A methionine projects from a sheet of short strands, with several glycines beside it and charged residues around the rim. This is the binding site on the target, a pentapeptide repeat-containing protein from Micromonosporaceae. The binder is a 64-residue minibinder that meets the site mainly through a loop and its second helix. All structures and binding outcomes here are computational predictions, not experimental measurements.

Target sequence: MANPRREQPSEPAEPRLSAALRPADDDLEGLDGAFQLFVQGRDFSGADLAEAEIEQCRLSKVSLSGARGSGTTLVDCEIEQSDLANAVFEGGGLRRVKVTDSRLTGLTFLDGMVRDVTFQASKVDMVNFRSSTLLNVAFIGCDLTRADFYGTDLRGAVFTDCVLIGAQFSQAKMAGTRLAGCDLSGIGGVASLAGATIRADDVLALTELFAAELGIRIEAPER

Starting binder sequence: MEKKFSNKEFSKIFGLPDIDPDDEDEVEAFYKFMKRRAKRKGISDEDFEKQFNEFFKKEFGIKD

Co-folded model of the target and the binder:
Amino acid sequence: MANPRREQPSEPAEPRLSAALRPADDDLEGLDGAFQLFVQGRDFSGADLAEAEIEQCRLSKVSLSGARGSGTTLVDCEIEQSDLANAVFEGGGLRRVKVTDSRLTGLTFLDGMVRDVTFQASKVDMVNFRSSTLLNVAFIGCDLTRADFYGTDLRGAVFTDCVLIGAQFSQAKMAGTRLAGCDLSGIGGVASLAGATIRADDVLALTELFAAELGIRIEAPER
Amino acid sequence: MEKKFSNKEFSKIFGLPDIDPDDEDEVEAFYKFMKRRAKRKGISDEDFEKQFNEFFKKEFGIKD
């Protein structure tokens, strides 16, 4: 059944950050319960952040590489120039978050709930969004090579100037999803594109995938 | 000692994301997300079901 509220793209709401963020103390040991902090240049690689709640924080040049953050929530946060590669946020929640110039390679966000989030100019390749719900989410200038959107609710999501080579969309809901300036070569689950809007320049890469989905054999030109 | 979600805690979590009660996929996803969090906080399945159903019914006026 169509859901007009979900199937119309809208701009993600911005993080609601205080004008007066406090710099994190030099001896800050973890991020659980962080509130209205500016955290800069800290290394939390491999940290245990299970069920952490992080609110109204700006994280700049922070490493969370390999962090174990199952059930972690971030609300009203900005993350910039940071490394979250191979972190695990299974069952996590994001609300009004902006991620810029960051490395999220192999991040696991299985069964997550995401709303009002912008990923901008970031490396988001091989990310696992399986079975997640993404509402009012924008990916702008991102590398999403081999990103896994299996079973993901992407209705109304916007992808602008993204590399989506080999991304998986099987079982995804994509009514109202918009894709412009994207490289869609080799995506899986092309049938899930039902109801999406794709800029004409981007759709040509899908020709062979559409044909295969319909059982159409394409004959190679004579050489 | 009985563990409960407070009304504030439910309101905070229900704002992430906004739920359309007529969209069964959104409701199911939200239910699963909340149940997982409740379990981690030590809330029994029975208490969670009661609290979730009462909140959902009150917020959205749903009979079932």

Each trial makes one or more swaps in the working design, the best binder up to that point, and is compared with it.

## Trial 1: position 17

Swapping proline 17 to phenylalanine is strongly favored by the calculation. In the binder's loop, Pro17 rests only against target Met113. Phe17 keeps that contact, extends over Gly93, Leu94 and Val114, and forms a backbone hydrogen bond with target Arg115.

The likely explanation is twofold: a broad ring can fill the space that a glycine leaves open, and removing proline frees a backbone NH for hydrogen bonding. Nearby, target Arg115 trades its salt bridge with binder Asp18 for one with Glu26. Phe17 enters the working design.

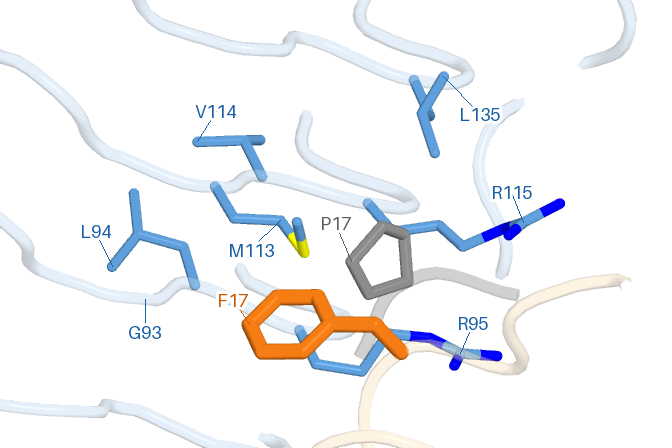
Proline 17 to phenylalanine near target Gly93, Met113, Val114 and Arg115, with the old side chain in gray, the new one in orange and target residues in blue. Each close-up shows one of several predicted models, with close polar atoms joined by dashes; the text follows the consensus of the predictions, so the two can differ.

## Trial 2: position 7

With asparagine 7 changed to glutamate, the design ranks about the same. Neither side chain on the binder's first helix makes lasting contact with the target, so the added charge has no partner there. Asn7 stays.

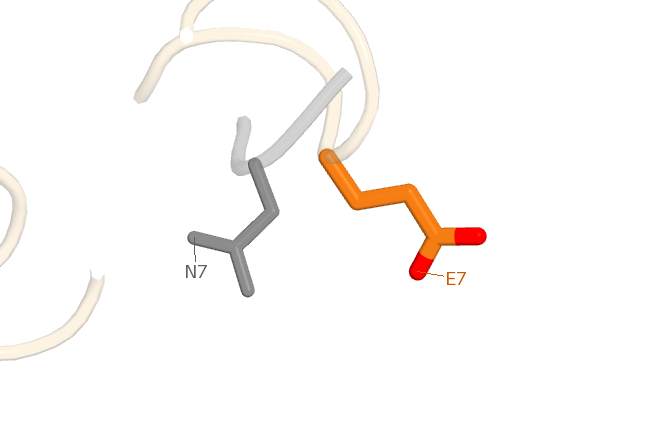
Asparagine 7 to glutamate, with no target residue near enough to show.

## Trial 3: position 33

Changing phenylalanine 33 to tryptophan is predicted to stabilize the complex. From the binder's second helix, Phe33 lies against target Gly92, Gly112 and Met113. Trp33 covers the same patch, reaches Thr73, and hydrogen-bonds to the backbone at Gly91 and Gly92.

Glycines leave the main chain exposed, which probably suits tryptophan: its flat ring can lie close, and its ring NH offers a donor that phenylalanine lacks. Elsewhere, binder Phe30 comes against target Met113, while binder Arg36 loses its salt bridge to target Glu90. Trp33 is carried forward.

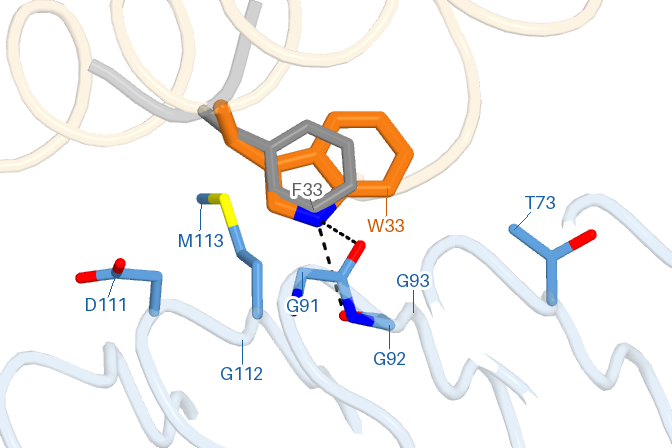
Phenylalanine 33 to tryptophan beside target Thr73, Gly91, Gly92, Gly112 and Met113.

## Trial 4: position 30

The swap of phenylalanine 30 to lysine leaves the ranking essentially unchanged. Phe30, on the second helix, leans on target Met113, whereas Lys30 only grazes it. Some contacts in the binder's loop come and go, with no net predicted effect. The ring at this position appears to add little to the interface, and the swap is not kept.

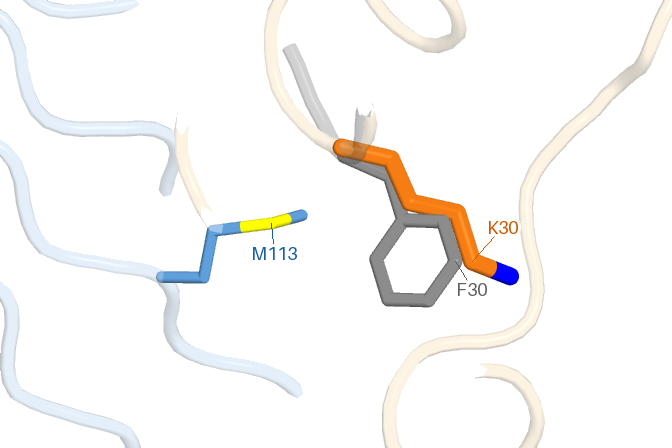
Phenylalanine 30 to lysine next to target Met113.

## Trial 5: positions 25 and 26

Together, aspartate 25 to lysine and glutamate 26 to glutamine are strongly disfavored by the calculation. Both positions lie early in the binder's second helix. Asp25 forms a salt bridge with target Lys173, while Glu26 pairs with target Arg115 and rests against Leu135. After the swaps, Lys25 puts a positive charge against target Arg155, and neutral Gln26 makes only glancing contacts.

This edge of the site is basic, so losing the acids and introducing a like charge plausibly explains the large drop. The trial cannot apportion it between the swaps, and both are discarded.

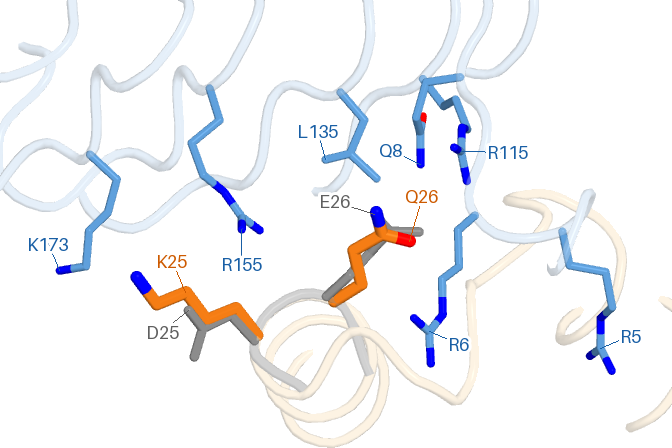
Aspartate 25 to lysine and glutamate 26 to glutamine near target Arg115, Leu135, Arg155 and Lys173.

## Trial 6: positions 5 and 30

When phenylalanine 5 to leucine is combined with phenylalanine 30 to leucine, the design ranks higher. Position 5, in the binder's opening loop, stays off the target with either residue. Leu30 only brushes target Met113, but neighboring binder Ala29 now settles against that methionine, and binder Asp23 gains a hydrogen bond to target Asn3.

The helix may be seated slightly differently, although the contacts do not establish a cause and neither swap is tested alone. Both leucines join the working design.

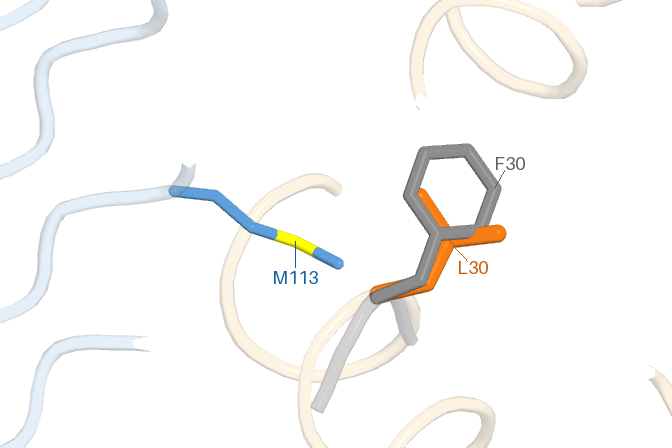
Phenylalanine 30 to leucine next to target Met113.

## Trial 7: position 26

For glutamate 26 to tyrosine, the predicted effect is negative. In the current working design, Glu26 forms a salt bridge with target Arg6 and lies against Leu135. Tyr26 spreads over Met113, Thr133 and Leu135 but cannot form that ion pair. Binder Asp23 takes over Arg6, giving up its links to target Asn3 and Arg155.

The added surface apparently fails to make up for the lost charge, a reading consistent with the earlier pair containing Gln26. Glu26 is retained.

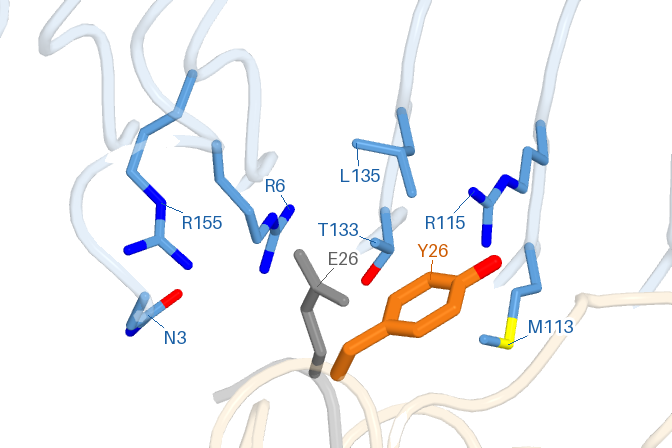
Glutamate 26 to tyrosine among target Arg6, Met113, Thr133 and Leu135.

## Trial 8: position 37

Replacing arginine 37 with lysine is neither favored nor disfavored. On the second helix, both residues hydrogen-bond to the backbone of target Gly71, and Lys37 adds a salt bridge to target Glu51. Exposed ion pairs compete with water, which may be why the extra one brings no predicted gain. The working design keeps Arg37.

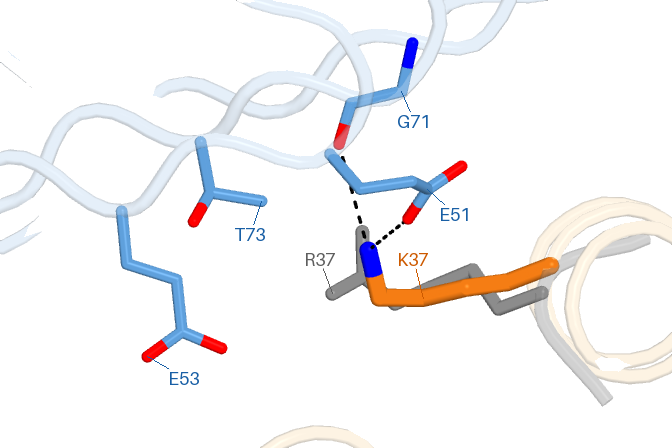
Arginine 37 to lysine near target Glu51, Glu53, Gly71 and Thr73.

## Trial 9: position 4

The swap of lysine 4 to tyrosine ranks worse. Neither residue in the binder's opening loop engages the target. Farther away, binder Phe17 loses its packing against target Arg115, and target Arg155 switches from binder Asp23 to Asp25. These distant shifts do not clearly explain the result. Lys4 remains.

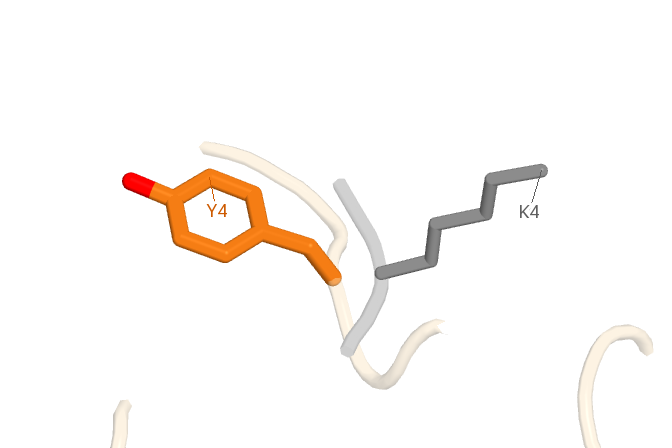
Lysine 4 to tyrosine, with no target residue within drawing distance.

## Trial 10: positions 29 and 51

Changing alanine 29 to glycine alongside glutamine 51 to glycine is predicted to destabilize the complex. Binder Ala29 fits against target Met113 and Thr133, and Gly29, lacking the methyl group, scarcely reaches them. Binder position 51, on the third helix, is away from the target before and after.

Lost packing may contribute, as may glycine's tendency to loosen helices, but the two swaps cannot be separated here. Neither is adopted.

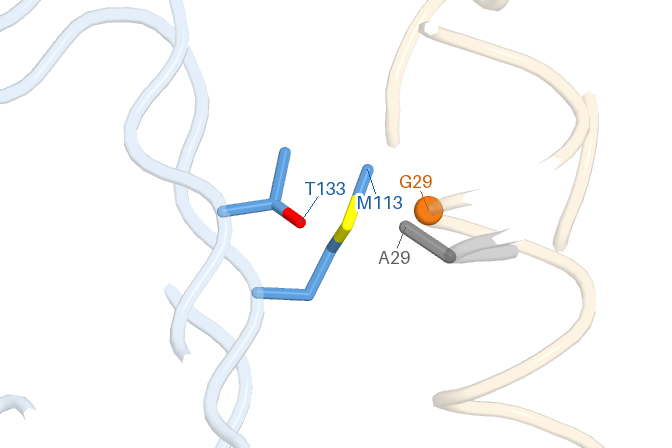
Alanine 29 to glycine facing target Met113 and Thr133.

## Trial 11: position 44

Serine 44 to threonine has no appreciable predicted effect. The position lies in a binder loop beyond the second helix, and the extra methyl group finds nothing on the target to touch. Ser44 stays.

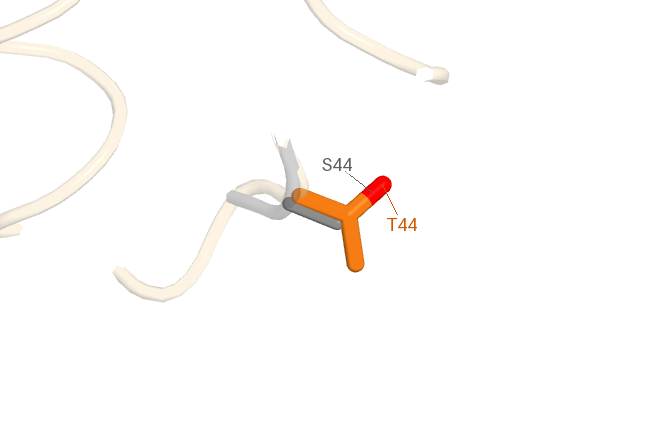
Serine 44 to threonine, with no target residue close enough to appear.

## Trial 12: position 19

With isoleucine 19 swapped to valine, the variant ranks level with the working design. Both loop residues only skim target Met113 and Leu135, so the shorter side chain probably has little to lose. Binder Asp18 gains a salt bridge and a backbone hydrogen bond with target Arg5, without a predicted benefit. Ile19 is kept.

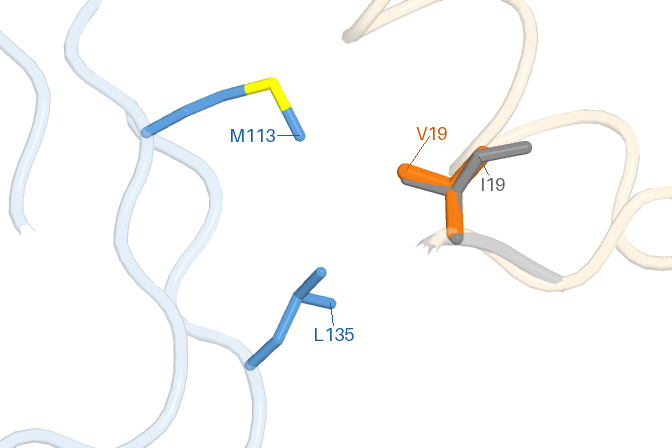
Isoleucine 19 to valine near target Met113 and Leu135.

## Trial 13: position 39

The calculation is indifferent to the swap of lysine 39 to arginine. Although it sits on the helix that faces the site, this position holds no contact with the target, and the charge is conserved. The working design is unchanged.

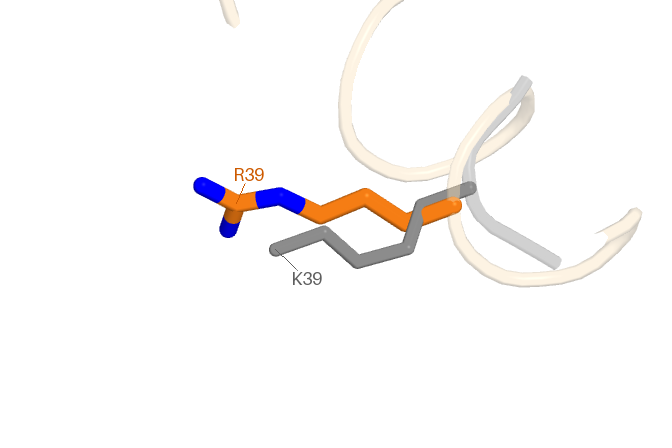
Lysine 39 to arginine, with no target residue nearby to draw.

## Trial 14: positions 19 and 37

Combining isoleucine 19 to valine with arginine 37 to lysine leaves the ranking about where it was. Val19 remains marginal to target Met113 and Leu135, while Lys37 keeps the hydrogen bond to target Gly71 and again pairs with Glu51. The swaps are as neutral together as apart, and neither is carried forward.

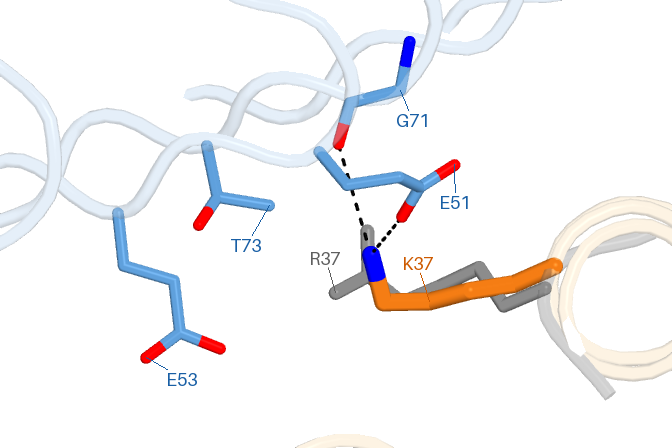
Arginine 37 to lysine beside target Glu51, Glu53, Gly71 and Thr73.

## Trial 15: position 17

Phenylalanine 17 to tryptophan ranks neither higher nor lower. Trp17 preserves the packing of Phe17 and its backbone hydrogen bond to target Arg115, and it also reaches Leu94 and Arg95. However, binder Ala29 slips off target Met113, and binder Trp33 loses its packing against Thr73 and Gly92. Gains in the loop may thus be offset along the helix. Phe17 stays.

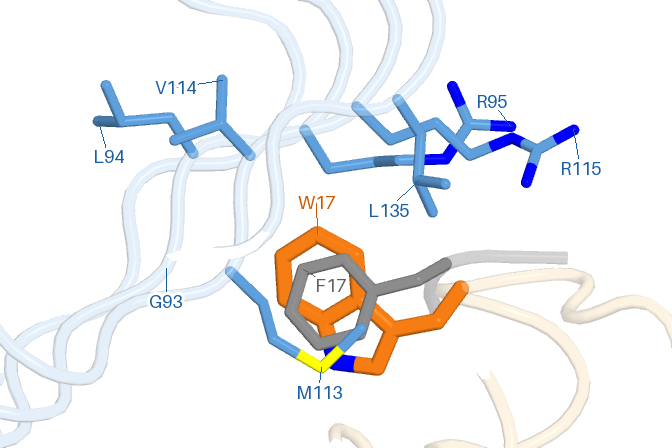
Phenylalanine 17 to tryptophan near target Gly93, Leu94, Arg95, Met113, Val114 and Arg115.

## The resulting design

The best design overall is the one from trial 6, carrying Leu5, Phe17, Leu30 and Trp33. It ranks far higher than the starting binder, and its interface is predicted with confidence.

Final binder sequence: MEKKLSNKEFSKIFGLFDIDPDDEDEVEALYKWMKRRAKRKGISDEDFEKQFNEFFKKEFGIKD

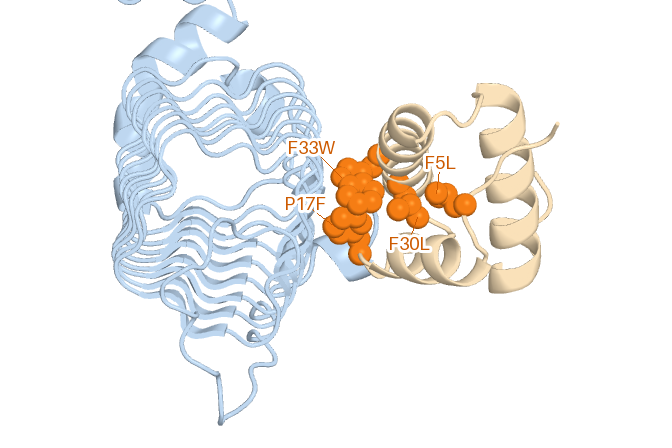
The whole final complex, with the target in pale blue, the binder in pale orange and the side chains that differ from the start as orange spheres.

## What the target wants

The predictions favor aromatic residues at binder positions 17 and 33, both against target Met113 and the neighboring glycines. At 17, phenylalanine and tryptophan serve about equally, each with a backbone hydrogen bond to target Arg115, while proline ranks far lower. At 33, tryptophan is preferred to phenylalanine and adds hydrogen bonds to the target backbone. Ala29 supplies a small nonpolar contact with the same methionine, and position 30 does not appear to need a ring.

Around this center, the modelled interface matches charges. Binder Asp20, Asp23, Asp25 and Glu26 face the target's basic edge of Arg5, Arg6, Arg155 and Lys173. Binder Arg36 and Arg40 pair with target Asp111 and Glu51, and position 37 accepts arginine or lysine.

The calculations argue against tyrosine at 26, against replacing the acids at 25 and 26 with lysine and glutamine together, and against the paired helical glycines at 29 and 51. Swaps away from the interface are mostly neutral, though tyrosine at 4 is disfavored for reasons the contacts leave open.